Designing a minibinder for a MerR family transcriptional regulator

The target is a MerR family transcriptional regulator from Candidatus Dependentiae, or possibly one domain of it.

Target sequence: MKRKKGYFSISAVAKMFSVHQQTIRLYEKEGLINPKRSSGNTRLFSEEDVDRLEEVIYLTHKLGINLAGVEMILKLQKQIKKMQTDMNALFKKLQKELSDESEMHKQIIKEAANKISEVKKRKKVALSPENVLKNLE

Starting binder sequence: MSEEELERKKRELASLNAILAILQEMMEELREMINIMIYIYENFTGKPSGELREEMNRKARRLYWYLREAERKIKEIERERAEVEEEIEEEEEQ

Every structure and binding change described here is a computed prediction rather than an experimental observation.

1. Are the binder substitutions R62E, E69F and K73A expected to enhance or reduce affinity? Prediction: Neither. Position 62, on the binder's second helix, still rests against target M83, but now puts a negative charge near target D86. F69 only grazes target L76, and A73 gives up most of the contact with target M72. The starting design remains the parent sequence.

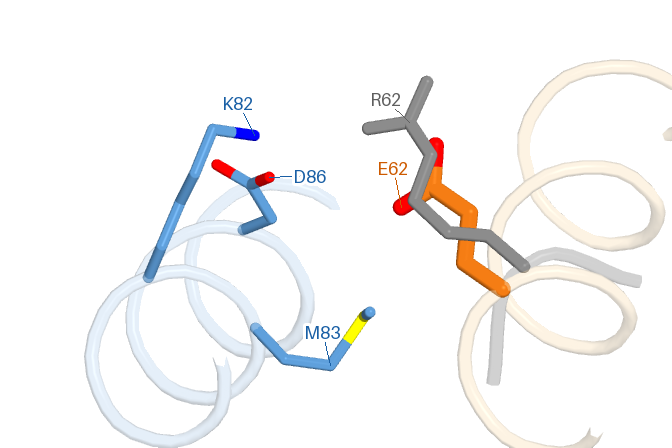
R62E is shown with the old side chain in gray, the new one in orange, and target K82, M83 and D86 in blue. Here and below, any dashes link polar atoms that lie close in one sampled model; the text counts only contacts that most of the models share.

2. Which way does the predicted affinity move with A18G, E25Q and K73F? Prediction: Downward. On the first helix, G18 retains little of alanine's contact with target I65, and Q25 loses a faint contact with target R122 and A126. F73 lies against target M72, as the lysine did. No single substitution can be blamed, and none is kept.

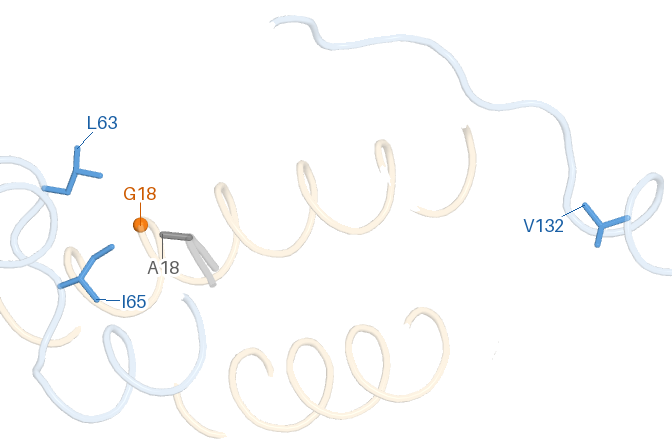
A18G is shown with target L63, I65 and V132.

3. Is the mutant with I22V and K59I a predicted gain or loss for binding? Prediction: Seemingly a gain. V22, on the first helix, keeps its contacts with target I73 and L127. On the second, I59 gives up lysine's salt bridge to target D86 but still touches that residue and adds M87 and L90. A nonpolar side chain plausibly suits this greasy patch, although the two substitutions are not tested separately. This mutant becomes the parent sequence.

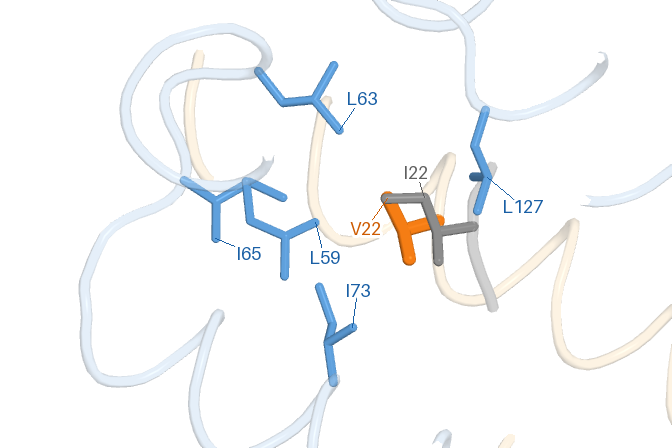
I22V is shown with target L59, L63, I65, I73 and L127.

4. Are I36G and Y66I harmful or helpful to the modelled complex? Prediction: Roughly neutral. Binder I36 nestles among target M87, F91, A112, K115 and I116, whereas glycine only skims A112 and K115. I66 stays against target Q79 and M83 but loses tyrosine's hydrogen bond to Q79 and its contact with L76. New contacts from binder I59, L63 and A70 may compensate. The parent sequence stands.

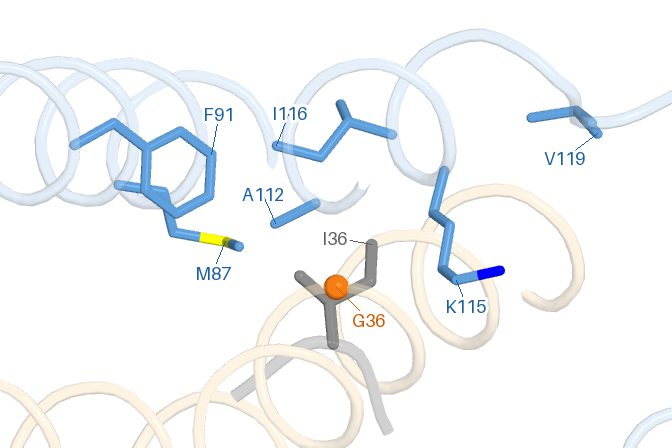
I36G is shown with target M87, F91, A112, K115 and I116.

5. Does the mutant with A14V, A18G and M26K gain or lose predicted affinity against the parent sequence? Prediction: It gains affinity. V14 lightly touches target L63 and G64 instead of L136, and G18 loosens the contact with target I65. K26 meets target L76, Q77 and I80 just as methionine did, presumably through its long hydrocarbon stem. These contacts do not readily explain the gain. All three substitutions join I22V and K59I in the parent sequence.

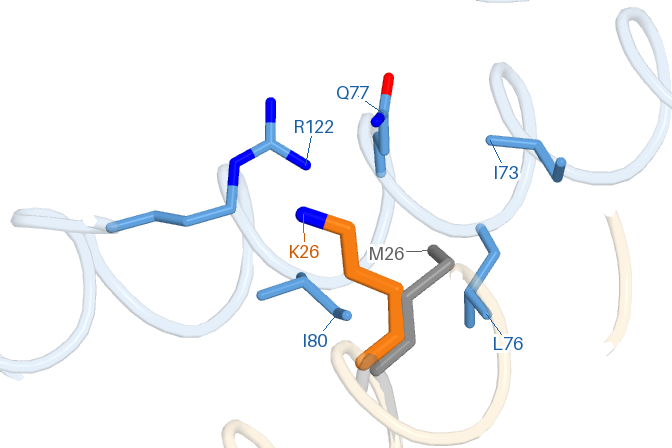
M26K is shown with target I73, L76, Q77, I80 and R122.

6. What do F44H and L52I do to the computed strength of the complex? Prediction: Nothing notable. The binder shifts on the target, yet H44, in the loop between the helices, keeps phenylalanine's contacts with target L94 and L98. I52 holds on to target K93, L94 and E97 while losing L90. Similar side-chain shapes may account for this tolerance. Neither substitution is kept.

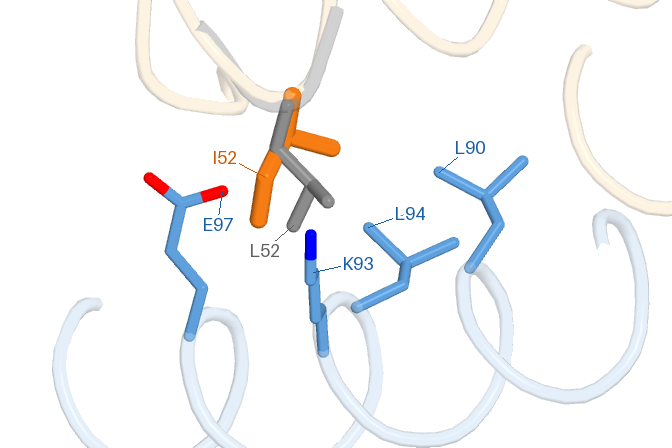
L52I is shown with target L90, K93, L94 and E97, with the old binder overlaid on the new pose.

7. Are S15N, E29D and M33E expected to enhance or reduce affinity? Prediction: Expected to reduce it greatly. Binder M33, on the first helix, sits among target I80, M83, Q84 and M87. Glutamate hydrogen-bonds to Q84 and reaches target I116, but abandons the other three. N15 keeps a hydrogen bond to the backbone of target N66 while losing I65, and D29 trades a faint contact with target I80 for V119. A charge in methionine's largely nonpolar site is the likeliest cause, though it is not tested alone. The mutant is dropped.

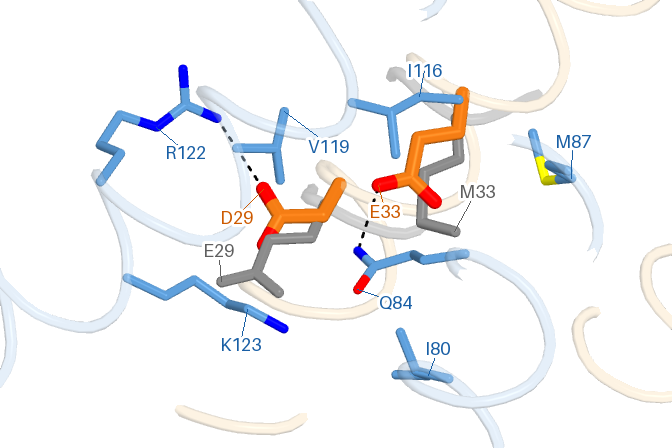
M33E and E29D are shown with target I80, Q84, M87, I116 and V119.

8. Which way does the predicted affinity move with S15N, P48V and K73Y? Prediction: Downward. N15 again keeps target N66 and loses I65. In the loop, V48 meets target L98, where proline only brushed L94 and E97, and Y73 stays against target M72. Elsewhere, binder I36 loses target F91, and binder R62 loses its hydrogen bond to target Q79. As in mutant 2, an aromatic ring at 73 accompanies a decline, which suggests a poor fit. The parent sequence is unchanged.

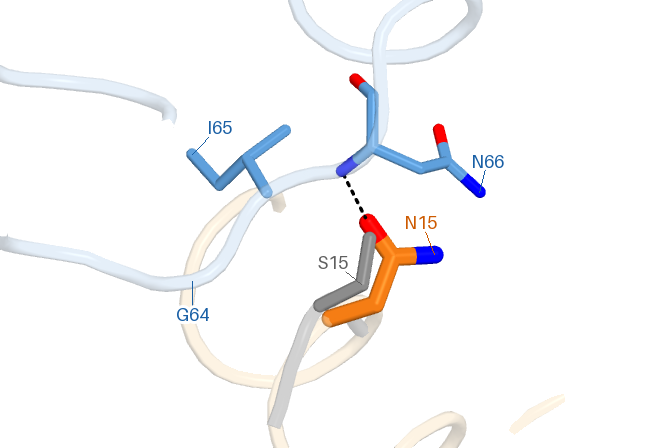
S15N is shown with target G64, I65 and N66.

9. Is the mutant with E29D and E69Q a predicted gain or loss for binding? Prediction: Seemingly a wash. D29 again rests on target V119 instead of grazing I80, and position 69 makes no lasting contact with either side chain. This makes E29D a less likely cause of the large loss in mutant 7. Neither substitution is carried forward.

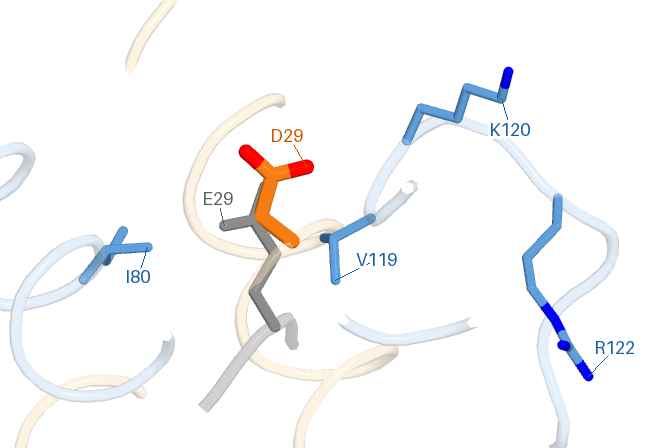
E29D is shown with target I80, V119, K120 and R122.

10. Are G46K and K47F harmful or helpful to the modelled complex? Prediction: Neither. Loop position 46 stays clear of the target, while F47 exchanges lysine's slight contact with target E97 for packing against L94. Binder F44 meanwhile loses that same leucine, and binder S49 loses its backbone hydrogen bond to target E97. The loop appears to swap one set of contacts for another, and the parent sequence stays.

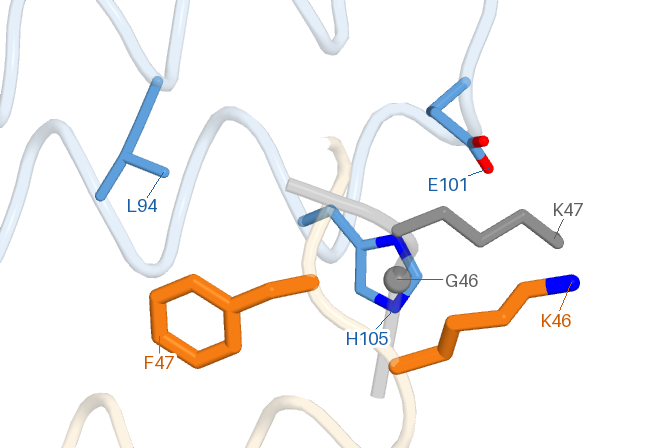
K47F and G46K are shown with target L94, E101 and H105.

11. Does the mutant with L13Y and S15N gain or lose predicted affinity against the parent sequence? Prediction: Neither; affinity is conserved. Position 13 has no stable partner as leucine or tyrosine. Asparagine at 15 loses target I65 but preserves serine's hydrogen bond to the backbone of target N66, which may be enough at this site. The mutant is not retained.

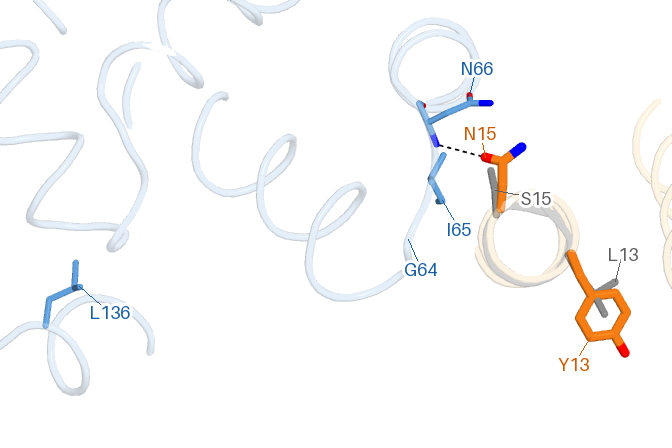
S15N and L13Y are shown with target G64, I65, N66 and L136.

12. What do S15N, E25Q and F44L do to the computed strength of the complex? Prediction: Nothing notable. N15 still bonds to the backbone of target N66, and position 25 has no lasting contact before or after. L44 keeps target L98 but loses L94, so the aromatic ring seems dispensable. The parent sequence carries on.

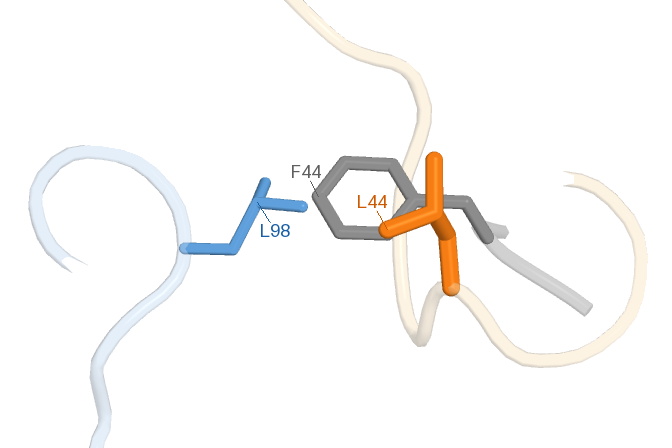
F44L is shown with target L98, with the old binder overlaid on the new pose.

13. Are S15N and I77T expected to enhance or reduce affinity? Prediction: Expected to do neither. N15 maintains the hydrogen bond to target N66. Binder position 77, on the second helix, does not steadily engage the target in either the parent sequence or the mutant, which probably explains why a smaller, more polar residue is tolerated. Neither substitution is adopted.

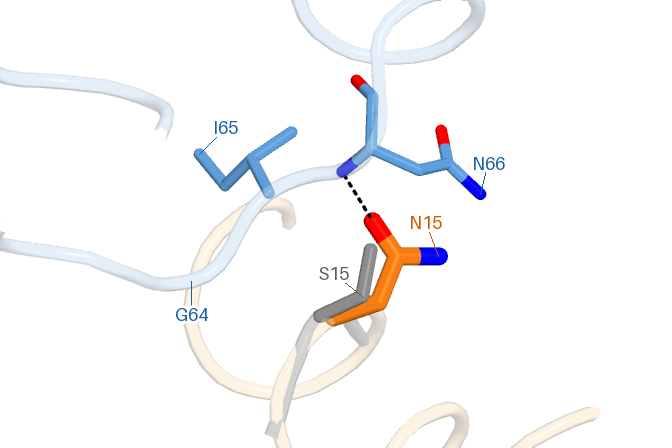
S15N is shown beside target G64, I65 and N66.

14. Which way does the predicted affinity move with I40L and F44L? Prediction: It stays put. L40 keeps target F91 and adds A112, while L44 keeps target L98 and exchanges L94 for H105 and I108. However, binder I36 loses target F91 and binder I59 loses target M87. The nonpolar packing seems merely redistributed, and the parent sequence stands.

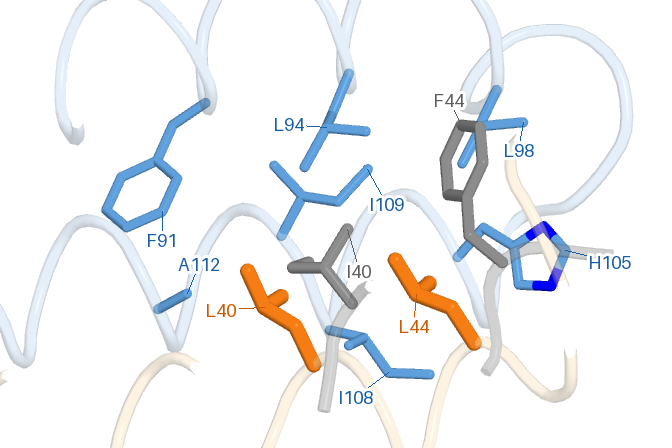
F44L and I40L are shown with target F91, L94, L98, H105, I108 and A112.

15. Is the mutant with M33E, R62E and E69Q a predicted gain or loss for binding? Prediction: Seemingly a loss. E33 hydrogen-bonds to target Q84 and keeps M87, but loses I80 and M83. E62 forfeits arginine's hydrogen bond to target Q79 and replaces its salt bridge to D86 with a pairing of like charges. Position 69 remains unengaged. Since R62E and E69Q each appear in neutral mutants, suspicion again falls on M33E, although R62E was tolerated in an earlier parent sequence and could contribute here. The mutant is discarded.

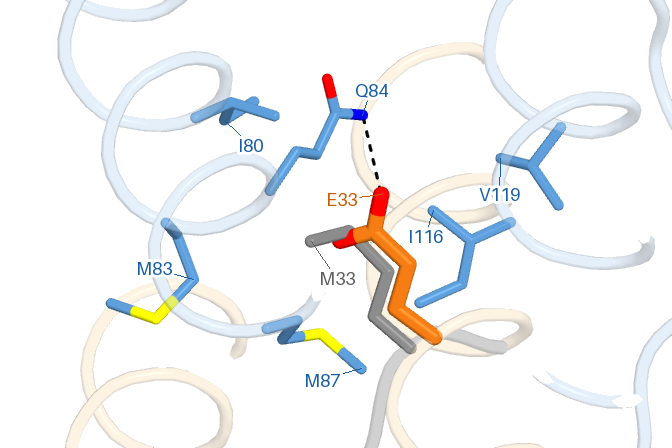
M33E is shown with target I80, M83, Q84 and M87.

16. Are R11G, V22L and L23F harmful or helpful to the modelled complex? Prediction: Harmful. Position 11 only skims target G64 either way, and L22 touches target I73 as valine did. F23 extends from target M72 to I73 and L76, while binder Y66 loses L76, and binder Y66 and R62 both lose their hydrogen bonds to target Q79. The added bulk may displace the second helix, and glycine may destabilize the first. None of the substitutions is kept.

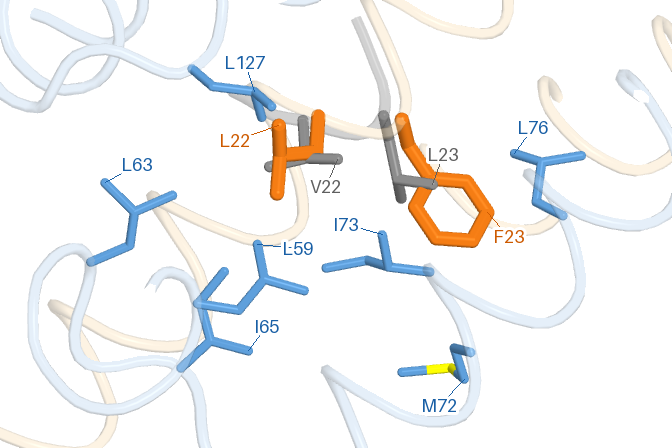
V22L and L23F are shown with target I65, M72, I73 and L76.

17. Does the mutant with L30I and K73L gain or lose predicted affinity against the parent sequence? Prediction: Neither; affinity is conserved. I30 preserves the contact with target I80, and L73 the one with target M72. Binder L23 and Y66 lose target M72 and L76, respectively, at no apparent cost. Position 73 does not seem to need its charge. The parent sequence is unchanged.

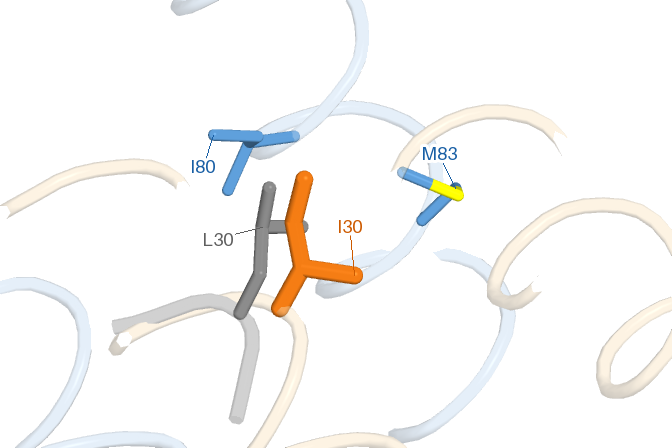
L30I is shown with target I80 and M83.

The best design is mutant 5, which carries A14V, A18G, I22V, M26K and K59I. It is predicted to bind far better than the starting design, and its interface is modelled with confidence.

Final binder sequence: MSEEELERKKRELVSLNGILAVLQEKMEELREMINIMIYIYENFTGKPSGELREEMNRIARRLYWYLREAERKIKEIERERAEVEEEIEEEEEQ

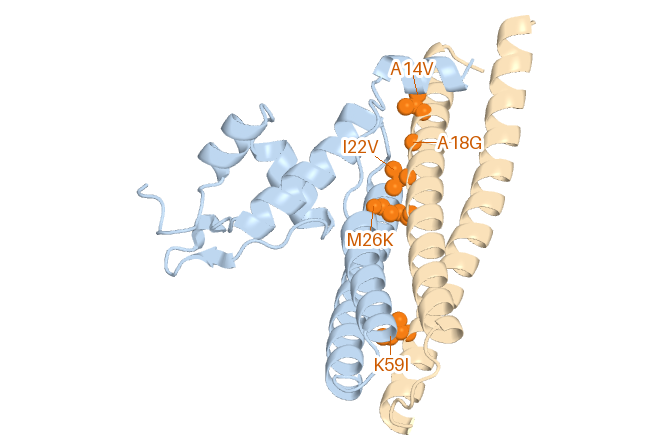
The final complex is shown with the target in pale blue, the binder in pale orange, and the side chains that differ from the start as orange spheres.

The predictions favor a binder whose two helices cover the target's nonpolar stripe of M72, I73, L76, I80, M83, M87, L90, F91 and L94. On the binder's first helix, this means hydrophobic side chains at 19, 22, 23, 30, 33, 36, 37 and 40, with a long one such as lysine at 26. The second helix contributes nonpolar L52, M56, I59 and L63. The improvements come as groups, V22 with I59 and then V14 with G18 and K26, so each group is best kept together.

Polar contacts border the stripe. Serine or asparagine at binder position 15 bonds to the backbone of target N66, binder E55 pairs with target K93, binder R62 pairs with target D86, and binder R62 and Y66 both bond to target Q79. The loop is forgiving, accepting phenylalanine, histidine or leucine at 44, and even the well-packed I36 can become glycine alongside Y66I.

Above all, the predictions favor keeping methionine rather than glutamate at binder position 33. They also lean against aromatic rings at 73, and against enlarging 22 and 23 while placing glycine at 11. Each of these cautions is inferred from mutants with several substitutions.